Substitutions in an antibody Fv directed at a Bacillales tail terminator

The site on this tail terminator from Bacillales poses a mixed chemical problem. Aromatic and aliphatic side chains lie among lysine, arginine and aspartate, on strands and loops that also offer backbone groups for hydrogen bonding. A binder has to cover the nonpolar surface while compensating the polar groups that it strips of water.

Target sequence: MSGKEFIAYLTSLNFNVFPDANHLPDVDESQLPALFVFNTGGYSSDPDLPIQYPSFQVVVKGKSHKLNPLEMEKTEALAKKLINSLDQKTNYRIGGNTIYYSRAQQSNPIPIGLDIHDRPTFSTNFNFKLQPNVRGAI

Starting Fv: VH: EVQLQESGPSLVKPSQTLSLTCSVTGDSITRDLWNWIRKFPGNKLEYMGYISGRGETNYNPSLKSRISITRDTSKNQYYLQLNSVTTEDTATYYCARLDFFYPPEYWGQGTTLTVSS VL: DVLMTQTPLSLPVSLGDQASISCRSSQSLASYKGGSELEWYLQKPGQSPKLLIYKGSNRASGVPDRFSGSGSGTDFTLKISRVEAEDLGVYYCFQDVGLLRTFGAGTKLELK

This is the structural model for those sequences.
Amino acid sequence: MSGKEFIAYLTSLNFNVFPDANHLPDVDESQLPALFVFNTGGYSSDPDLPIQYPSFQVVVKGKSHKLNPLEMEKTEALAKKLINSLDQKTNYRIGGNTIYYSRAQQSNPIPIGLDIHDRPTFSTNFNFKLQPNVRGAI
Amino acid sequence: EVQLQESGPSLVKPSQTLSLTCSVTGDSITRDLWNWIRKFPGNKLEYMGYISGRGETNYNPSLKSRISITRDTSKNQYYLQLNSVTTEDTATYYCARLDFFYPPEYWGQGTTLTVSS
Amino acid sequence: DVLMTQTPLSLPVSLGDQASISCRSSQSLASYKGGSELEWYLQKPGQSPKLLIYKGSNRASGVPDRFSGSGSGTDFTLKISRVEAEDLGVYYCFQDVGLLRTFGAGTKLELK
């Protein structure tokens, strides 16, 4: 499962997801809150391998809490909603992959703190068991 | 120290519904996968299905028309129902925590259920 | 469905013998990081199945070194280097690839 496939899936669930994986750009405030997807391992470059166990981090960033002190709570709530969307879900598809099981590594978002613009930032982390199909694996 | 224990009747008549309870201690059934397996006379094992920590179920297709797995999270219990039983459903029934990712695994002691007139 | 063919169905041994049990799947069980979606279980009379080997070759906690799992793809072997009395019982391979999990038919390890 690629980061692009995972981004597309999260977007289909109505999350605002940054379109490029594996980087955390300094985006404009109007683009927040947003999700930023990172591959954290557990997958192979071999497209013929039938079972894979990829992992992803999704960083959740909110608007500056200096302008609105509720932004911390809103950002945490968004991260909890993301966890609930994926935690312990079975038998579904992401792109060309059959997801047998997905699990959040933590039941609650991990606070990273504020960025240089005083924006609340949370980490969420997910493990998958999946099987790519020939088209999804290539 | 996760422990699972099966309970229910030891005898059921043909055409009735088999109902078993798995009581879980040491961990919450709101996480991981909670399974039913049975062993027939002659030592064949059959995987019957699971209920997930969020309540999603998946069943062996050979049983799909007759099986139901449910839970009560307030009691930390999950249940097996098998409708329209025949003598071919005579088996030892096990509940087990079997995960997709890694051990450890936990099994109940098993309960023998006979289907007989 | 993934079909599991286990051989032999009965394996008579003397204590101290090496024992070998074969399991073949109808499709590949290969997974990332060199493992396989295959487990081995031992069930002794009056007990629940006990996990011996997971992911094709990893010994579960408390399992003696005389047990080893090997193979890949569709062909798998459980070996017992020196059979002891406590090793007698029925051995099962088990596939965990997808939503339908299946057991092999079992191999009864018994004294000659």
């Amino acid at each position: 499962m690629s980061g692009k496939e995972f981004i597309a899936y999260l977007t289909s669930l109505n999350f605002n997801v940054f379109p490029d994986a594996n980087h955390l750009p300094d985006v404009d405030e109007s683009q927040l809150p947003a999700l930023f997807v990172f591959n954290t391992g557990g997958y192979s470059s071999d497209p013929d391998l039938p079972i894979q166990y990829p992992s992803f981090q999704v960083v959740v960033k909110g608007k500056s809490h200096k302008l609105n002190p509720l932004e911390m709570e809103k950002t945490e709530a968004l991260a909890k909603k993301l966890i609930n969307s994926l935690d312990q879900k079975t038998n579904y598809r992401i792109g060309g992959n059959t997801i047998y099981y997905s699990r959040a590594q933590q039941s609650n978002p991990i606070p990273i703190g504020l960025d240089i613009h005083d924006r609340p930032t949370f980490s969420t982390n997910f493990n998958f068991k999946l099987q790519p199909n020939v088209r999804g694996a290539i | 120290e996760v422990q699972l224990q099966e309970s229910g009747p030891s005898l059921v008549k043909p055409s009735q519904t088999l109902s078993l309870t798995c009581s879980v201690t040491g961990d919450s059934i709101t996480r991981d996968l909670w399974n039913w397996i049975r062993k027939f006379p002659g030592n064949k094992l059959e995987y019957m299905g699971y209920i997930s920590g969020r309540g999603e179920t998946n069943y062996n297709p050979s049983l799909k028309s007759r099986i139901s797995i449910t839970r009560d999270t307030s009691k930390n219990q999950y249940y097996l129902q098998l409708n329209s039983v025949t003598t071919e459903d005579t088996a030892t029934y096990y509940c087990a925590r079997l995960d997709f990712f890694y051990p450890p695994e936990y099994w109940g002691q098993g309960t023998t259920l006979t289907v007989s007139s | 469905d993934v079909l599991m063919t286990q051989t032999p169905l009965s394996l008579p041994v003397s204590l101290g013998d090496q024992a070998s049990i074969s399991c073949r799947s109808s499709q590949s069980l290969a997974s990332y990081k060199g493992g396989s979606e295959l487990e081995w279980y031992l069930q002794k009379p009056g007990q629940s199945p006990k996990l011996l080997i997971y992911k094709g070759s990893n010994r579960a906690s408390g399992v003696p070194d005389r047990f080893s799992g090997s193979g890949s793809g569709t062909d798998f072997t459980l070996k017992i280097s020196r059979v002891e009395a406590e090793d007698l019982g029925v051995y099962y391979c088990f596939q965990d690839v997808g939503l339908l999990r299946t057991f092999g038919a079992g191999t009864k390890l018994e004294l000659k």

All structures and binding effects reported here come from computation, and none from experiment. Binder residues are labelled HC (heavy chain) or LC (light chain), and residues without either label belong to the target. Numbering is sequential along each chain. Each candidate is built on the best design so far, the incumbent, and compared with it.

Candidate 1. HC S52R in CDR-H2 is combined with LC Y32N in CDR-L1. HC Ser52 only grazes target Gln88 and Thr90, while LC Tyr32 lies against Gly42, Tyr43 and Ser44 and shares a backbone hydrogen bond with Ile51. The pair is predicted to diminish binding and is discarded. The model finds no reliable pose, so the new contacts are unknown. Crowding by the arginine or loss of the ring could be responsible, and the two cannot be separated.

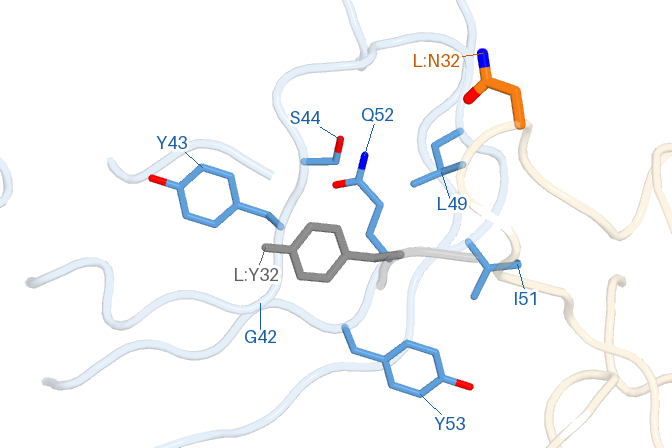
LC Y32N, overlaid on the earlier design's pose near target Gly42, Tyr43, Ser44 and Ile51, with the old side chain gray, the new one orange and target residues blue. Only one of the repeated predictions is pictured each time, with dashes for its possible hydrogen bonds; a bond that most other predictions lack is treated as absent in the text.

Candidate 2. HC R54K replaces a CDR-H2 arginine that hydrogen-bonds to the backbone of target Asn84 and Asp87 and rests on Gln88 and Lys89. Predicted binding is essentially unchanged, and the incumbent stays. The lysine keeps both hydrogen bonds and packs against Asp87 and Gln88. In this setting, either long cationic donor appears able to serve the backbone carbonyls at the end of the helix.

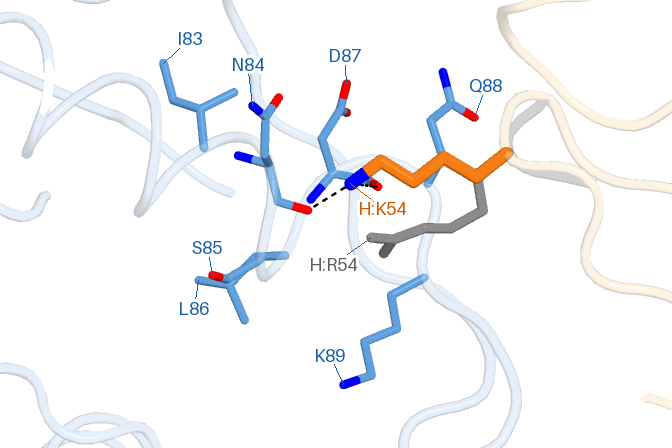
HC R54K beside target Asn84, Asp87, Gln88 and Lys89.

Candidate 3. LC A30M and LC E37I both alter CDR-L1. LC Ala30 touches target Pro50. LC Glu37 packs against Ile51 and Tyr53, hydrogen-bonds to Tyr53 and forms a salt bridge with Lys129. By the model, this candidate is far less likely to bind, and it is dropped without yielding a dependable pose. Isoleucine can supply neither polar interaction of the glutamate, which is a plausible cause, although this comparison does not exclude the methionine.

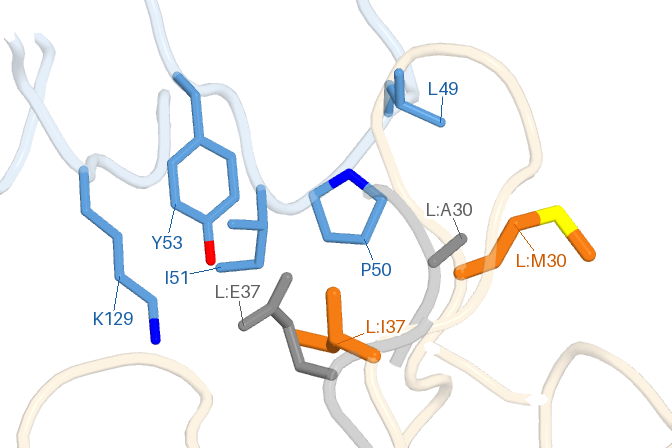
LC E37I and LC A30M, overlaid on the earlier design's pose near target Pro50, Ile51, Tyr53 and Lys129.

Candidate 4. LC S31N changes a CDR-L1 serine that sits against target Ile51. The model rates binding about the same, so the serine is retained. Asparagine makes the same contact, suggesting that either small polar residue fits. Elsewhere, HC Thr30 and HC Arg31 lose their contacts with Gln88 at no evident net cost.

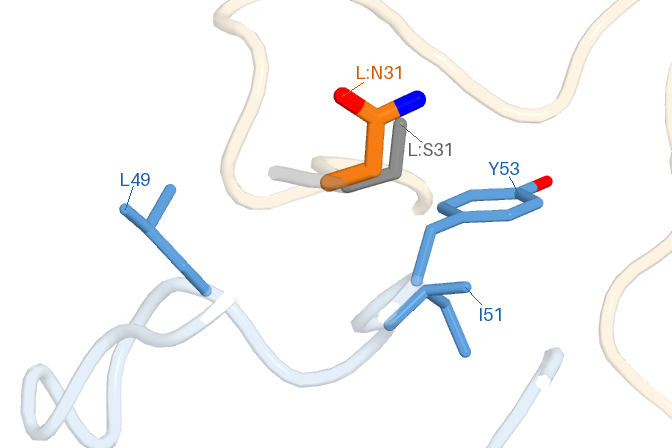
LC S31N with target Leu49, Ile51 and Tyr53.

Candidate 5. HC F100W enlarges a CDR-H3 ring that packs against target Tyr101 and Lys129. The substitution has no appreciable effect on predicted binding and is not adopted. Tryptophan keeps both partners and also reaches target Tyr100, but LC Ala30 leaves Pro50 and the same two Gln88 contacts lapse. The larger ring seems to be accommodated, with its gain perhaps offset by these losses.

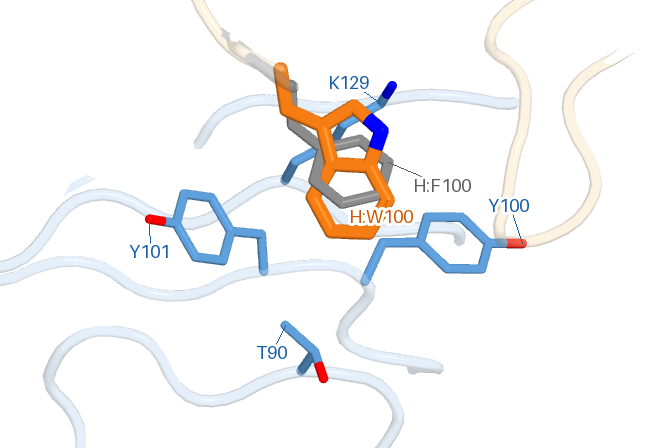
HC F100W among target Thr90, Tyr100, Tyr101 and Lys129.

Candidate 6. HC T30M alters a CDR-H1 residue whose backbone hydrogen-bonds to target Gln88. Modelled binding stays level, and the incumbent stands. The methionine merely brushes Gln88 and the hydrogen bond is gone, which suggests that this peripheral contact contributes little.

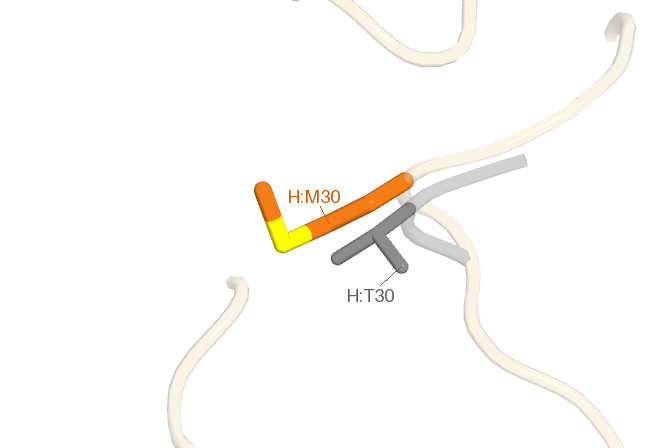
HC T30M, with no target residue near enough to be drawn.

Candidate 7. LC D96S removes a charge from CDR-L3, where the aspartate holds target Lys129 through both a salt bridge and a backbone hydrogen bond. The change is predicted to boost binding, and the candidate becomes the incumbent. Serine keeps the backbone bond and neighboring LC Val97 adds another to Lys129, while the Gln88 contacts of HC Thr30 and HC Arg31 are lost. Lys129 already pairs with LC Glu37, so a second carboxylate may cost more to desolvate than it returns. The smaller residue may also let the loop backbone settle closer.

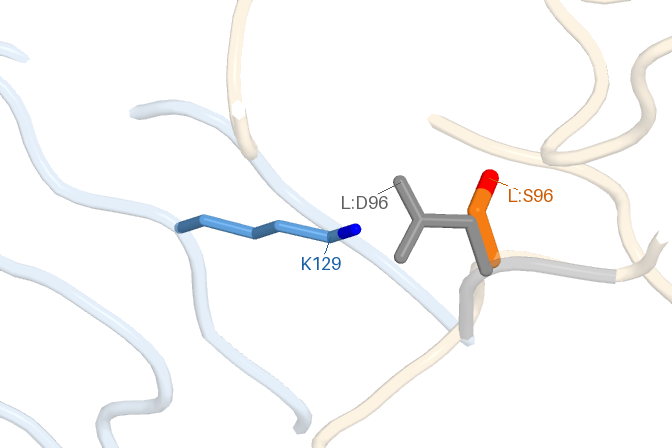
LC D96S next to target Lys129.

Candidate 8. LC K33Y is paired with LC S96D. LC Lys33 in CDR-L1 has no stable target contact, and LC Ser96 makes its backbone hydrogen bond to Lys129. Together the substitutions are predicted to diminish binding sharply, so neither is kept. The tyrosine touches target Gly42 and the aspartate restores the salt bridge, but LC Val97 loses its bond to Lys129. This mirrors candidate 7 and again suggests that the backbone bond is worth more than the extra charge pair. The tyrosine may add to the loss, but its share is not isolated.

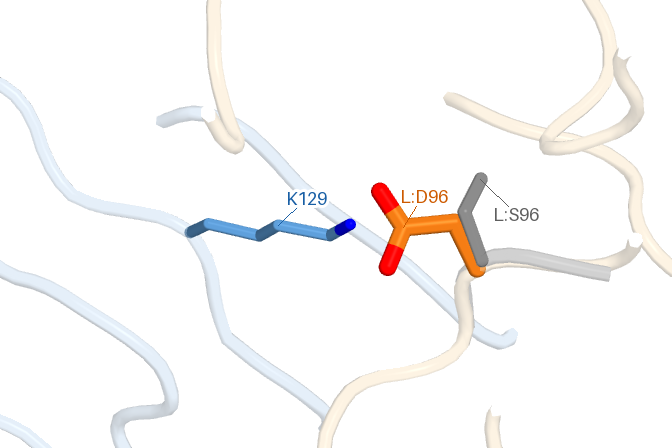
LC S96D next to target Lys129.

Candidate 9. HC Y102D and LC Y32S replace two tyrosines. HC Tyr102 in CDR-H3 has no lasting contact with the target. LC Tyr32 covers Gly42, Tyr43 and Ser44 and hydrogen-bonds to the backbone of Tyr43 and Ile51. The resulting Fv is more likely to bind, by the model, and both substitutions are carried forward. LC Ser32 keeps the Ile51 bond, packs against Gln52 and bonds to the backbone of Tyr53. LC Ala30 gains a backbone bond with Ile51, and LC Ser31 and LC Lys33 now touch Tyr53. HC Asp102 makes no steady contact at this stage. Removing the bulky ring may let CDR-L1 lie closer along the target backbone, though neither substitution is tested alone. The ring is evidently dispensable here, so its loss is not a sufficient explanation for candidate 1.

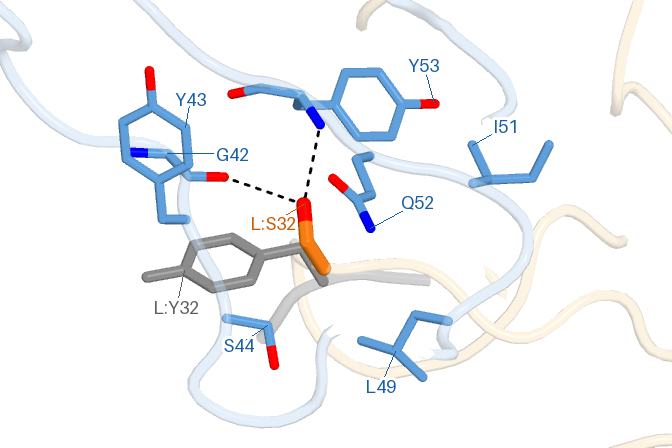
LC Y32S with target Gly42, Tyr43, Ser44, Ile51, Gln52 and Tyr53.

Candidate 10. HC E56R reverses the charge of a CDR-H2 glutamate that lies against target Lys89 and hydrogen-bonds to both the backbone and side chain of Thr90. The reversal is predicted to diminish binding and is rejected. Arginine still touches Lys89 but places like charges together and loses both Thr90 bonds, which probably explains the result. HC Arg54 rearranges and gains a salt bridge with Asp87, without making up the deficit.

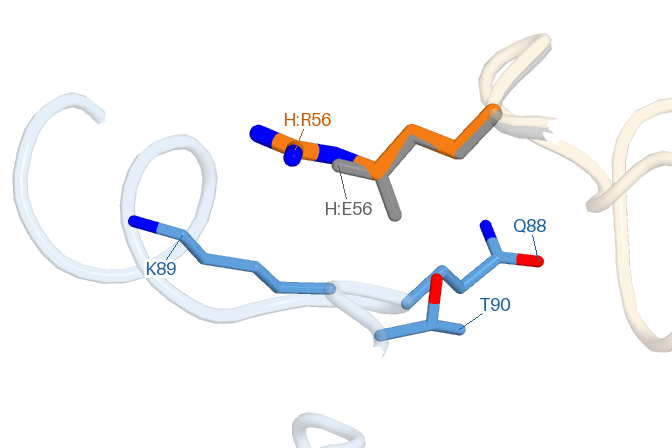
HC E56R facing target Gln88, Lys89 and Thr90.

Candidate 11. LC A30M now appears alone, at an alanine that touches target Pro50 and shares a backbone hydrogen bond with Ile51. The computed outcome is about even, and alanine stays. Methionine preserves both contacts and extends to Leu49 without a clear benefit. Its tolerance points to LC E37I as the likelier source of the loss in candidate 3, although the incumbent has since changed.

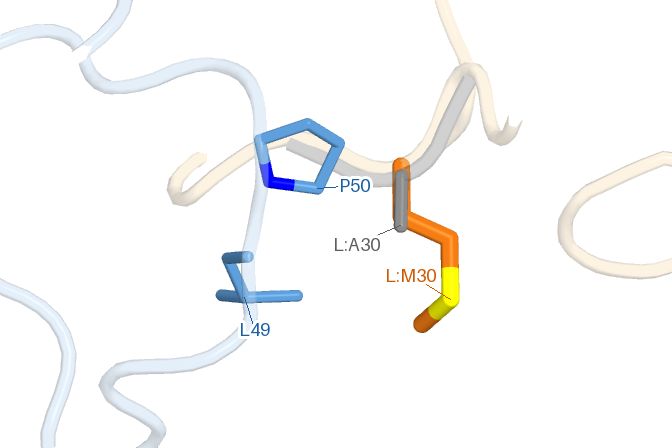
LC A30M alongside target Leu49 and Pro50.

Candidate 12. HC R31T shortens a CDR-H1 arginine that forms a salt bridge with target Asp87. The model makes this candidate less likely to bind, and the arginine is retained. Threonine makes only glancing contact with Gln88. Being short and neutral, it cannot replace the charge pair, which is the probable reason.

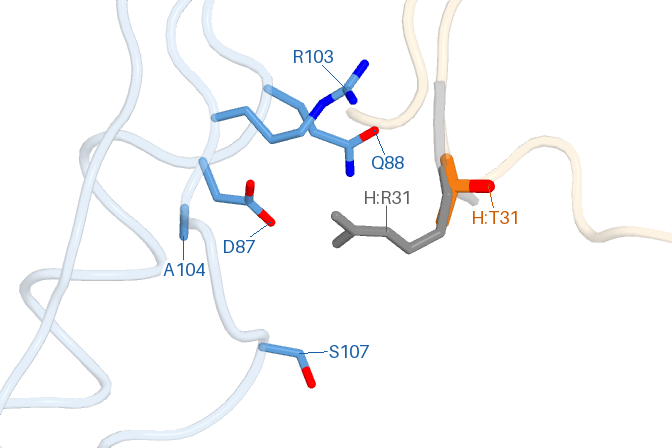
HC R31T near target Asp87, Gln88 and Arg103.

Candidate 13. HC R54K is combined with LC G98F. HC Arg54 bonds to the backbone of target Asn84 and Asp87 and packs against Gln88 and Lys89, while LC Gly98 in CDR-L3 hardly reaches Tyr100. The combination is predicted to diminish binding and is set aside. The phenylalanine contacts Ile51 and Tyr100, and HC Phe100 gains a backbone bond to Lys129, but the lysine retains only Gln88. The light chain also loses the LC Ala30 bond to Ile51, the LC Glu37 salt bridge and the LC Lys55 bond to Tyr53. Since HC R54K was neutral in candidate 2, the new ring may be displacing its neighbors, though the lysine's lost bonds could also matter.

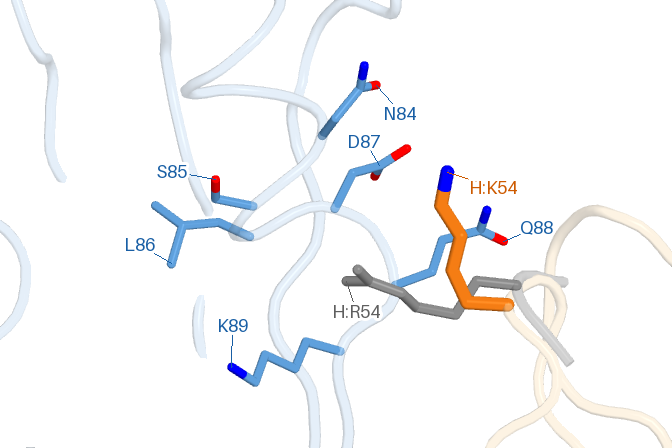
HC R54K beside target Asn84, Asp87, Gln88 and Lys89.

Candidate 14. LC V97L lengthens a CDR-L3 side chain that touches target Ile51 while its backbone bonds to Lys129. This substitution is predicted to boost binding and enters the incumbent. Leucine keeps both interactions and also reaches Pro50. Across the interface, HC Leu33 regains contact with Tyr101 and HC Ser52 bonds to the Gln88 backbone. One extra carbon likely covers the nonpolar Pro50 and Ile51 surface more fully without disturbing the loop.

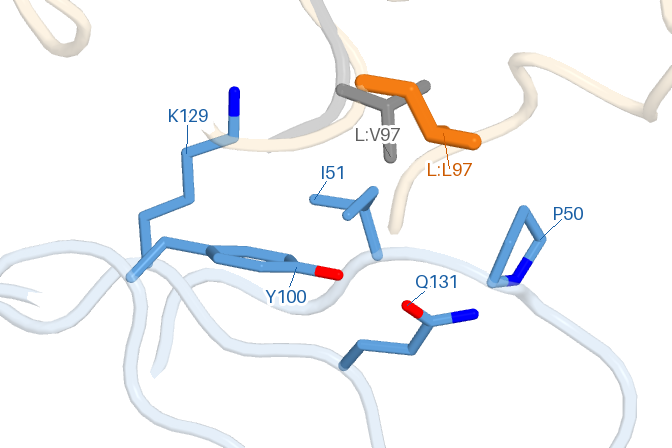
LC V97L with target Pro50, Ile51, Tyr100 and Lys129.

Candidate 15. HC F101L accompanies LC S31D. HC Phe101 in CDR-H3 packs against target Tyr53, Tyr101, Arg103, Asn127 and Phe128, and LC Ser31 touches Ile51 and Tyr53. By the model, the candidate is much less likely to bind, and the incumbent holds. Leucine no longer reaches Asn127 or Phe128. The HC Ser52 bond to Gln88 disappears, as does a salt bridge that HC Asp102 makes with Arg103 in the incumbent. LC Asp31 keeps the serine's contacts but brings a charge against largely nonpolar surface. Both an underfilled pocket and an unpaired carboxylate are plausible causes.

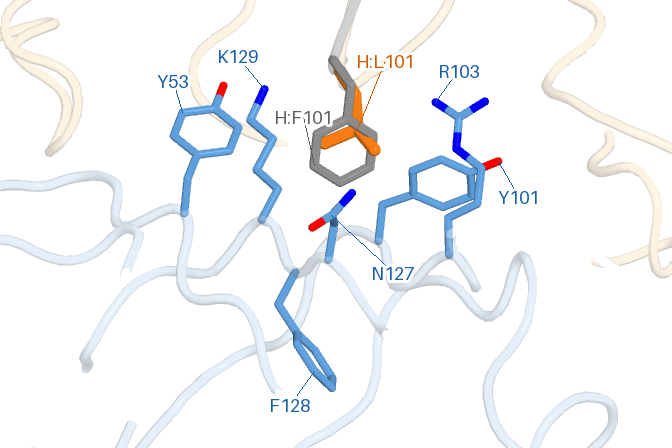
HC F101L among target Tyr53, Tyr101, Arg103, Asn127, Phe128 and Lys129.

The best design overall is candidate 14, which carries HC Y102D, LC Y32S, LC D96S and LC V97L. By the model, it is far more likely to bind than the starting Fv, and its interface is predicted with confidence.

Final Fv: VH: EVQLQESGPSLVKPSQTLSLTCSVTGDSITRDLWNWIRKFPGNKLEYMGYISGRGETNYNPSLKSRISITRDTSKNQYYLQLNSVTTEDTATYYCARLDFFDPPEYWGQGTTLTVSS VL: DVLMTQTPLSLPVSLGDQASISCRSSQSLASSKGGSELEWYLQKPGQSPKLLIYKGSNRASGVPDRFSGSGSGTDFTLKISRVEAEDLGVYYCFQSLGLLRTFGAGTKLELK

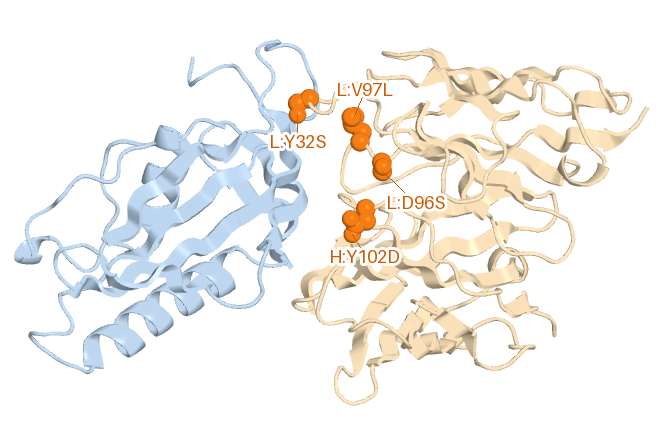
The final complex, with the target pale blue, the binder pale orange and side chains that differ from the start shown as orange spheres.

For this target, the predictions favor aromatic packing in CDR-H3, with phenylalanine at HC 101 spanning Tyr53, Tyr101 and Phe128, and phenylalanine or tryptophan at HC 100. Target Arg103 is met by HC Asp32, HC Asp99 and HC Asp102. The stretch from Asn84 to Thr90 suits a long cationic donor at HC 54 and glutamate at HC 56. Arginine is preferred to threonine at HC 31, although its salt bridge is not among the final model's contacts.

On the light chain, the predictions favor backbone hydrogen bonds and a close fit: serine at LC 32 along Ile51 to Tyr53, leucine at LC 97 over Pro50 and Ile51, and glutamate at LC 37 with neutral serine at LC 96 around Lys129. They disfavor a second carboxylate at LC 96 and arginine at HC 56 beside Lys89. With less certainty, because the evidence comes from paired substitutions, they also argue against isoleucine at LC 37, leucine at HC 101, aspartate at LC 31 and added bulk at HC 52, LC 33 or LC 98.